# Design review: a nanobody against a Bacteroidota DUF4440 protein

The starting nanobody covered a surface of strands, loops and a short stretch of helix on a DUF4440 domain-containing protein from Bacteroidota. This surface mixed hydrophobic side chains with many charged ones, mostly acidic. All structures and binding outcomes here were computed, not measured.

Target sequence: MNKRILTSLSLVFAFNSIFAQTNEEKYAKDVKSIDAIINAYYDVVSGSSSEPWEFERDKYIHSENAVITRLDENGKAESRTLEAEYIPIGLSPKENFYEKELKRIVSKYGNIAQVWSAFEIRTDPETESNIRGLNSVQLHFENGRWWIDSWTCEMESEKSSVVTEFLSN

Starting nanobody: EVQLVESGGGLVQAGGSLRLSCAASGSISNFLLTGWYRQAPGKQRVVVASITNYGSTTYSNSVKGRFTISRDNAKNTVYLQMNSLKPEDTAVYYCWLFDNWGVFYWGQGTQVTVSS

This is the structural model for those sequences.
Amino acid sequence: MNKRILTSLSLVFAFNSIFAQTNEEKYAKDVKSIDAIINAYYDVVSGSSSEPWEFERDKYIHSENAVITRLDENGKAESRTLEAEYIPIGLSPKENFYEKELKRIVSKYGNIAQVWSAFEIRTDPETESNIRGLNSVQLHFENGRWWIDSWTCEMESEKSSVVTEFLSN
Amino acid sequence: EVQLVESGGGLVQAGGSLRLSCAASGSISNFLLTGWYRQAPGKQRVVVASITNYGSTTYSNSVKGRFTISRDNAKNTVYLQMNSLKPEDTAVYYCWLFDNWGVFYWGQGTQVTVSS
Repeated sequence: MNKRILTSLSLVFAFNSIFAQTNEEKYAKDVKSIDAIINAYYDVVSGSSSEPWEFERDKYIHSENAVITRLDENGKAESRTLEAEYIPIGLSPKENFYEKELKRIVSKYGNIAQVWSAFEIRTDPETESNIRGLNSVQLHFENGRWWIDSWTCEMESEKSSVVTEFLSN
Repeated sequence: EVQLVESGGGLVQAGGSLRLSCAASGSISNFLLTGWYRQAPGKQRVVVASITNYGSTTYSNSVKGRFTISRDNAKNTVYLQMNSLKPEDTAVYYCWLFDNWGVFYWGQGTQVTVSS
């Protein structure tokens, strides 16, 4: 083996070890409780157009095979993996986008949980929100941390009063 | 892939009117929010108006009372009626859509020029 090749590989490894921080170290607080992991989600998806995408943080809070299901305005369901959801978002221009939670109801038994989470969306933080939705979130506890396993989402529309109904309870 | 085609731009004298159209290649009923940006030469783009899938609208202060946004879901089209145009309205106007999956789409823009 050439001495230069071995030296270069060792230097790259040492450099990465000095500056690398594991995702476990970076995001440990995000996954310690159900409240923390849901808060982290809304923080991850929110930001100005000048801020970088937090794809690694979003990936960390979800289980490997997490599934996102969204109903369209006509009630048709479409499902994507987390990675399949990223691709079109990462290829599109970044815009101001803020998702704010309105109400949360947590149901936990042992190491599994379900969360109802209503939210509103703004693309301008200084104007009144006029877009709302409801998430049903499935979670489990494993290896000392919480994991998000799935989201099923319905948006409020002319044909759906799901958020109004949820907020009334 | 959703494609957006803006039309209706052009040259107009101050005090005149134009109607911009934005035709989408697919159903706009799947879009939560649609709107218009504008960008004047050498300036950042700014929001002009937006409208939700419910028909709720927002306007920038500079255009309130002069511009009206609307959408026609059956025609997959978003409109911007621009009245009482001023030279400071001169810009490239971009239509944009925001879908149910968090993706933004923009058109190529249409030029509006308001002469004094």

Numbering runs sequentially along each chain, not by an antibody scheme. Mutated residues belong to the binder, and their contact partners to the target.

## Round 1: L32I+T58G

Leu32 in CDR1 lay against the target's Met155, while Thr58 in CDR2 only grazed Asn130. L32I+T58G was predicted to be neutral for binding and was not kept. Ile32 held Met155 and added Ile131, and Gly58 had no steady partner. A hydrophobic isomer and the loss of a marginal contact probably changed little.

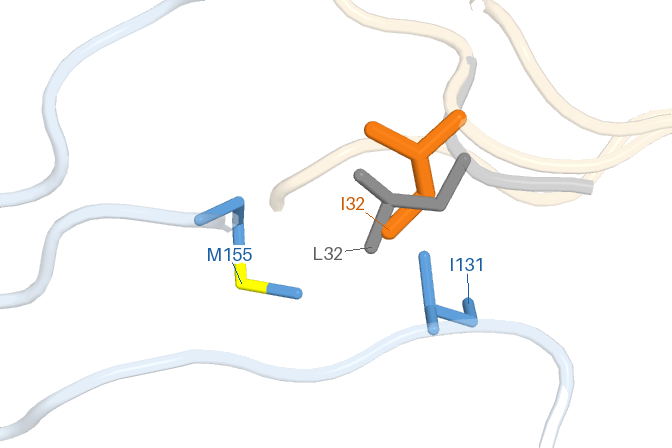
L32I beside Ile131 and Met155, with the old side chain gray, the new one orange and target residues blue. Dashes in these pictures mark polar contacts in a single prediction; a bond that most other predictions lack is treated as absent in the text.

## Round 2: N100F+W101Q

In CDR3, Asn100 touched Arg70 and hydrogen-bonded to the Leu71 backbone. Trp101 contacted Ile68, Arg70, Glu78, Ser79, Arg80 and Glu85, with a hydrogen bond to Glu78. With N100F+W101Q, the modelled complex seemed more loosely bound, and the pair was dropped. Neither replacement could be placed reliably. Losing the broad indole ring was a plausible cause, though Phe100 also removed a hydrogen-bonding side chain.

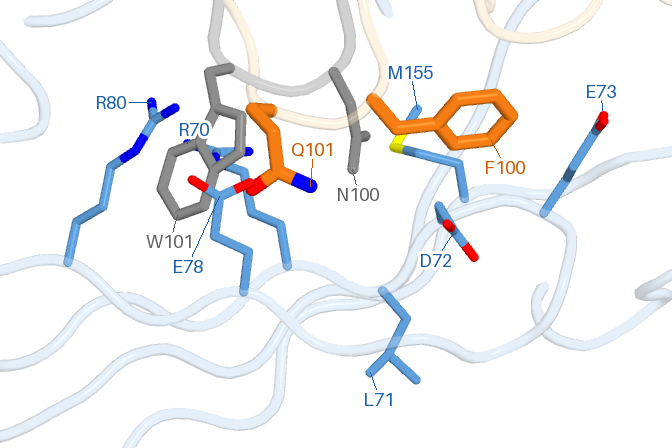
N100F+W101Q with the target's Arg70, Leu71, Glu78 and Arg80.

## Round 3: N53S+Y54R

In CDR2, Asn53 brushed Glu73 and Tyr54 rested on Ser157. N53S+Y54R pushed predicted binding downward, so the start remained the running best. Ser53 made only glancing contacts, while Arg54 kept Ser157 and formed a salt bridge with Glu156. The contacts did not explain the decline.

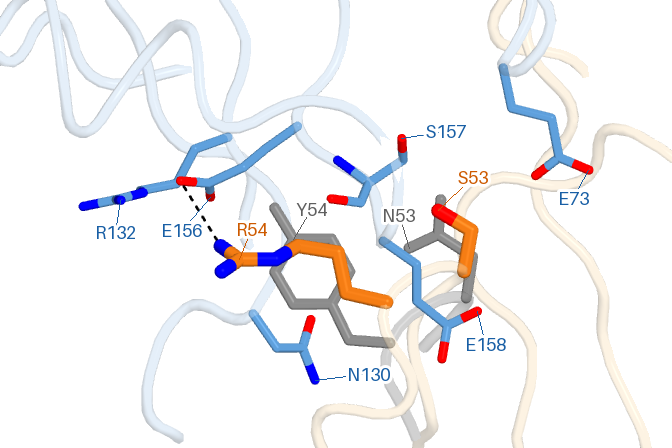
N53S+Y54R near the target's Glu73, Glu156 and Ser157.

## Round 4: L33F+W96K

Leu33 in CDR1 sat on Ile131, and Trp96 in CDR3 hardly reached Thr123. The L33F+W96K variant's predicted affinity probably rose above the running best, which it replaced. Phe33 stayed on Ile131, and Lys96 took over the salt bridge to Glu95 from the binder's Arg45. The binder's Thr58 and Phe98 gained contacts with Thr127 and Ile131, respectively. Trading an underused ring for a cation beside an acidic loop may have helped, although Phe33 could share the credit.

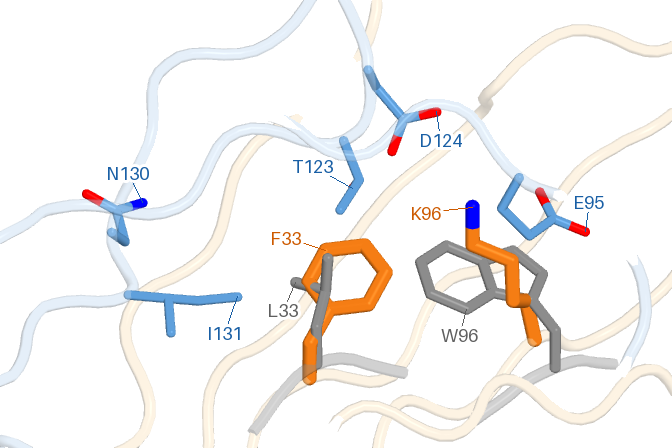
L33F+W96K with the target's Glu95, Thr123, Asp124 and Ile131.

## Round 5: F33I+N53V

Phe33 touched Ile131, and Asn53 now leaned on Ser157. F33I+N53V was neutral for computed binding and was set aside. Ile33 reached both Ile131 and Thr123, whereas Val53 only skimmed Glu73 and Glu156. Position 33 apparently accepted an aliphatic side chain as well as an aromatic one.

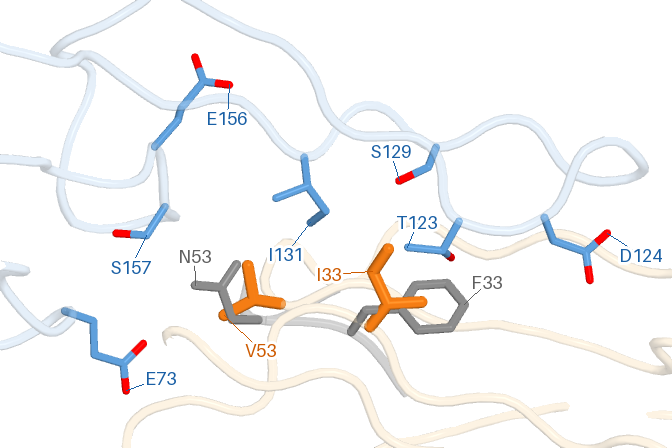
F33I+N53V near the target's Glu73, Thr123, Ile131 and Glu156.

## Round 6: W101R+F104Y

Trp101 still filled its site around Arg70 and Arg80, and Phe104 in CDR3 contacted Glu95, Phe97 and Thr123. With W101R+F104Y, the predicted complex seemed far more loosely bound, and the variant was rejected. The position of both new residues was uncertain. An arginine may have been repelled by the two target arginines, but the added hydroxyl at 104 could also have contributed.

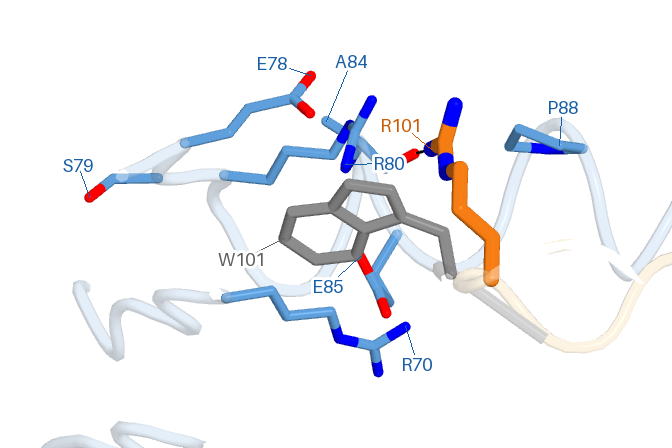
W101R with the target's Arg70, Glu78, Arg80 and Glu85.

## Round 7: F33M+T58N

Phe33 lay on Ile131 and Thr58 on Thr127. F33M+T58N left predicted binding essentially unmoved and was not adopted. Met33 retained Ile131, and Asn58 added hydrogen bonds to Ser129 and the Glu128 backbone, while the binder's Phe104 lost Phe97. The new bonds may merely have replaced bonds to water.

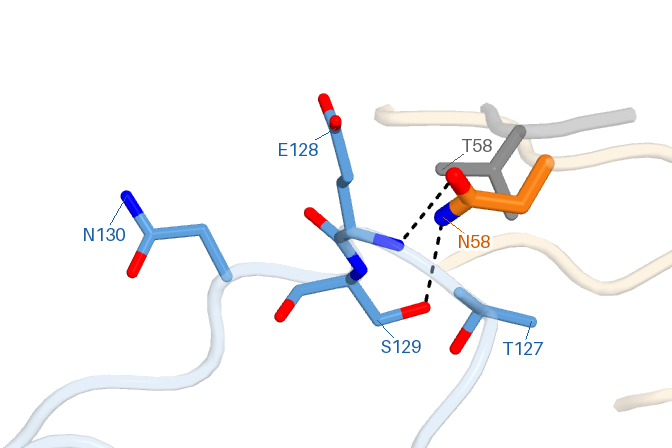
T58N beside the target's Thr127, Glu128 and Ser129.

## Round 8: T57D+F98L

Thr57 in CDR2 had no stable partner, while Phe98 in CDR3 touched Phe97, Ile121 and Ile131. The T57D+F98L variant's computed affinity probably exceeded that of the running best, and both mutations were carried forward. Asp57 was likewise unengaged, Leu98 kept only Phe97, and the binder's Val47 reached Asp124. The smaller leucine may have eased the fit, but the contacts offered no clear explanation.

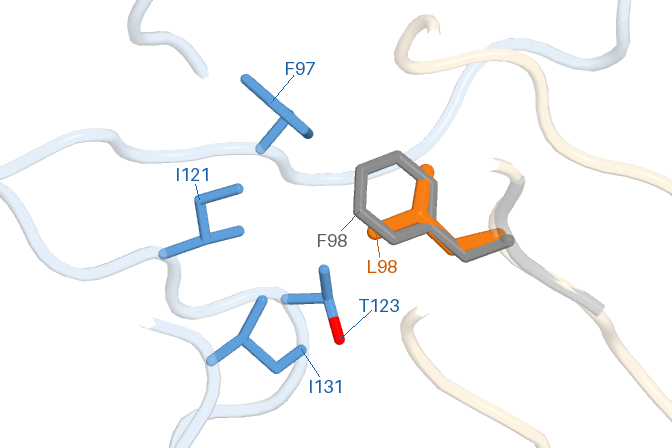
F98L among the target's Phe97, Ile121, Thr123 and Ile131.

## Round 9: Y54N+G102K

Tyr54 lay along Glu156, Ser157 and Glu158, and Gly102 in CDR3 scarcely met Ile89. Y54N+G102K was favorable for predicted binding and became the running best. Asn54 kept only Ser157. Lys102 packed against Trp53 and Phe97, hydrogen-bonded to Tyr41 and formed a salt bridge with Glu99, despite the nearby positive charge of Arg70. The binder's Lys96 also gained a bridge to Asp124. Lysine's hydrocarbon stem and charged tip plausibly suited this aromatic and acidic site, though its effect was not isolated.

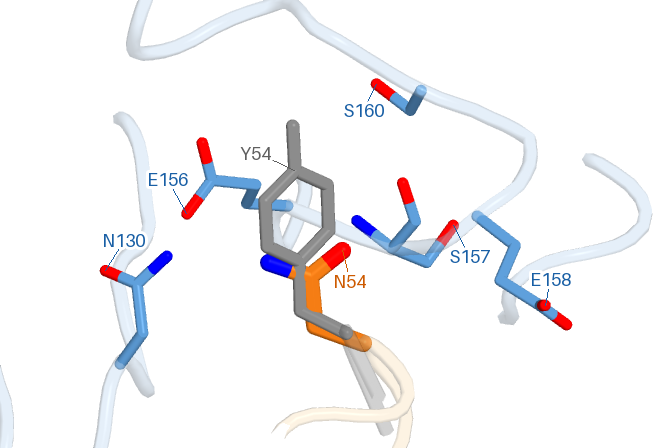
Y54N near the target's Glu156, Ser157 and Glu158.

## Round 10: S29Y+K96W

Ser29 in CDR1 grazed Glu73, and Lys96 bridged Glu95 and Asp124. With S29Y+K96W, the modelled complex seemed much more loosely bound, and the pair was discarded. Tyr29 was just as peripheral, and Trp96 barely reached Thr123. The binder's Arg45 recovered Glu95, but its Asn53 lost a hydrogen bond to the Glu156 backbone. Removing the charge at 96 was the likeliest cause, consistent with round 4.

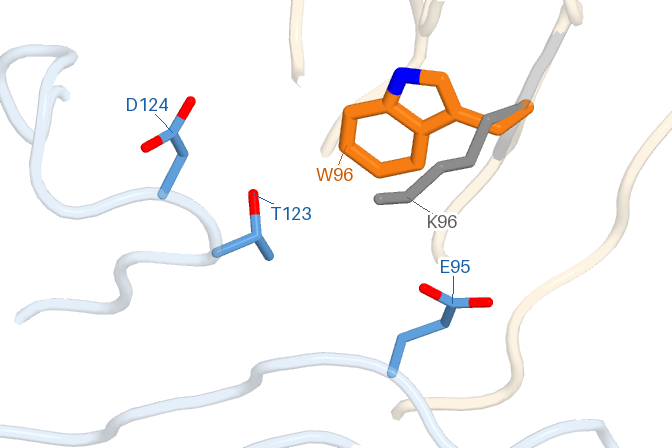
K96W with the target's Glu95, Thr123 and Asp124.

## Round 11: F33N+K102V

Phe33 covered Ile131, while Lys102 engaged Tyr41, Trp53, Phe97 and Glu99. F33N+K102V pushed computed binding downward and was not kept. Asn33 still touched Ile131, but Val102 retained only Phe97. The binder's Lys96 lost Asp124 and its Leu98 lost Phe97. Valine could not pair with Glu99, and a polar amide probably suited Ile131 poorly, so either mutation might have mattered.

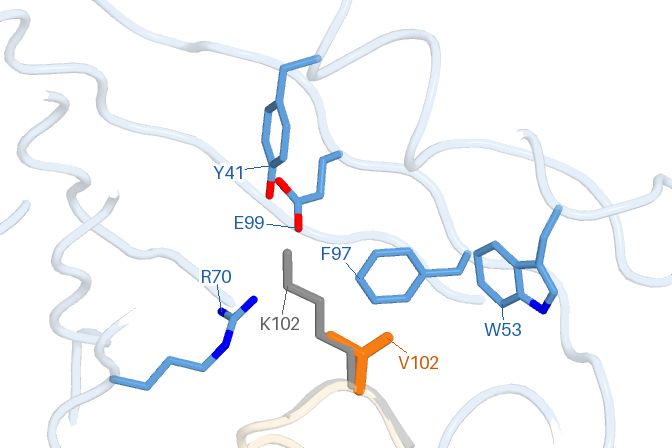
K102V with the target's Tyr41, Trp53, Phe97 and Glu99.

## Round 12: L98I+V103N

Leu98 rested on Phe97, and Val103 in CDR3 on Pro88. The L98I+V103N variant's predicted affinity probably sank far below the running best, which stood. Ile98 had no steady contact, and Asn103 only brushed Pro88 and Ile89. The binder's Lys102 lost its bond to Tyr41, and its Trp106 left Pro93. Earlier branching at 98 and polarity at 103 may each have disturbed the loop's hydrophobic packing.

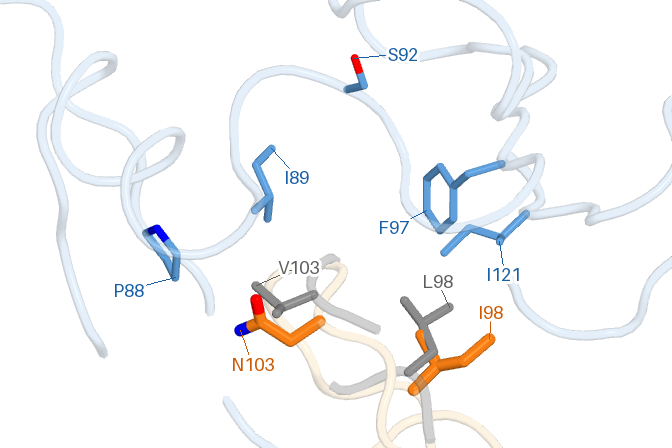
L98I+V103N near the target's Pro88, Ile89 and Phe97.

## Round 13: K96W+K102G

Lys96 paired with Glu95 and Asp124, and Lys102 with Glu99. Reverting both, K96W+K102G was strongly unfavorable for predicted binding and was rejected. Trp96 settled on Thr123, Gly102 hardly touched Ile89, and all those salt bridges disappeared. This supported a role for positive charge in CDR3, without separating the two lysines.

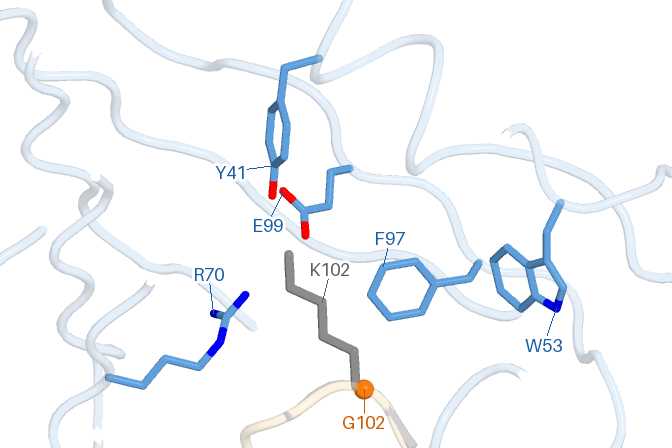
K102G with the target's Tyr41, Trp53, Phe97 and Glu99.

## Round 14: F33L+W101N

Phe33 contacted Ile131, and Trp101 spanned its site from Ile68 to Glu85. With F33L+W101N, the computed complex seemed more loosely bound, leaving the running best unchanged. Leu33 held Ile131, but Asn101 made only fleeting contacts, and the binder's Lys96, Lys102 and Trp106 each lost an interaction. Since other aliphatic residues had been tolerated at 33, the missing tryptophan was the stronger suspect.

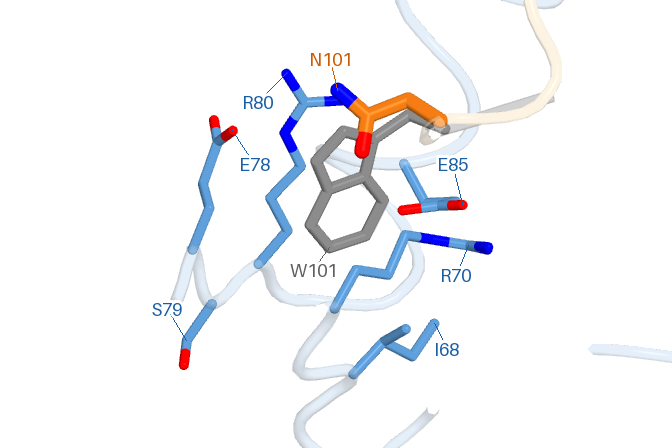
W101N among the target's Ile68, Arg70, Glu78, Arg80 and Glu85.

## Round 15: S29R+L98N

Ser29 sat at the fringe near Glu73, and Leu98 lay against Phe97. S29R+L98N lowered predicted binding and was dropped. Arg29 found no stable partner, and Asn98 only skimmed Phe97. The binder's Lys102 switched its salt bridge from Glu99 to Glu85, and its Lys96 lost Asp124. Weaker hydrophobic contact at 98 may have let CDR3 shift.

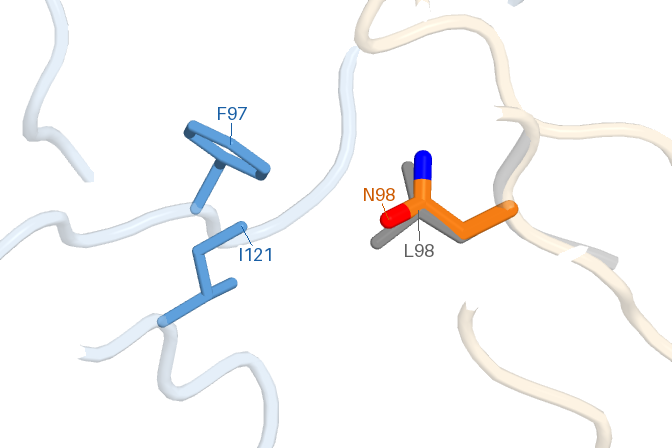
L98N beside the target's Phe97 and Ile121.

## Round 16: T52S+K102R

Thr52 in CDR2 touched Ile131, and Lys102 occupied the site formed by Tyr41, Trp53, Phe97 and Glu99. The T52S+K102R variant's predicted affinity probably stayed level with the running best, which was retained. Ser52 hydrogen-bonded to the Asn130 backbone. Arg102 kept Phe97 and Glu99 but lost Tyr41 and Trp53, while the binder's Lys96 lost Asp124. A long cation reaching Glu99 may have sufficed, or new CDR2 hydrogen bonds may have offset the losses.

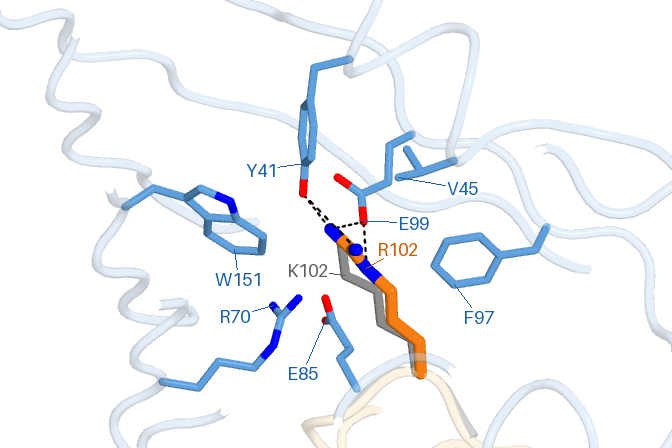
K102R with the target's Tyr41, Arg70, Phe97 and Glu99.

## What this target wants

The best design came from round 9 and carried L33F+Y54N+T57D+W96K+F98L+G102K. It was predicted to bind far better than the start, with a confidently modelled interface.

Final nanobody: EVQLVESGGGLVQAGGSLRLSCAASGSISNFLFTGWYRQAPGKQRVVVASITNNGSDTYSNSVKGRFTISRDNAKNTVYLQMNSLKPEDTAVYYCKLLDNWKVFYWGQGTQVTVSS

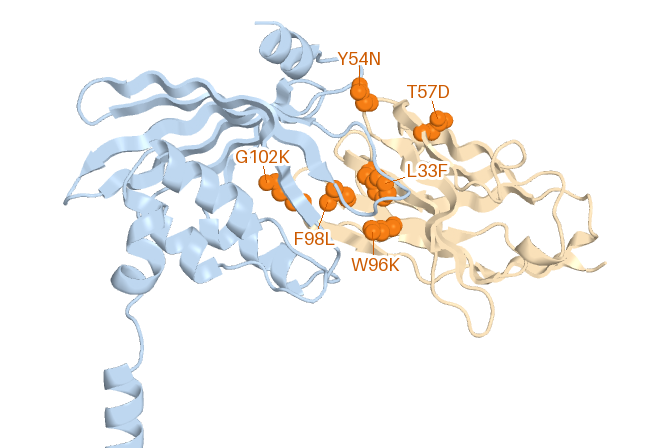
The whole final complex, with the target pale blue, the binder pale orange and side chains that differ from the start as orange spheres.

The predictions favored an interface carried mainly by CDR3, although mutations always came in pairs and individual roles remain inferences. They favored tryptophan at binder position 101, spread across the target's Arg70 and Arg80 and bonded to Glu78. They also favored lysine at 96, facing Glu95 and Asp124, and lysine or arginine at 102, reaching past Phe97 to Glu99.

Hydrophobic partners were preferred around these anchors: leucine at 98 for the target's Phe97, valine at 103 for Pro88, and phenylalanine, isoleucine or methionine at 33 for Ile131. Binder Asn100 and Phe104 were replaced only alongside Trp101, so their importance remained open.

The predictions argued against replacing binder Trp101, removing either CDR3 charge, putting isoleucine at 98, or placing asparagine at 33, 98 or 103. Designs that added a salt bridge at 54 or hydrogen bonds at 52 or 58 showed no predicted gain.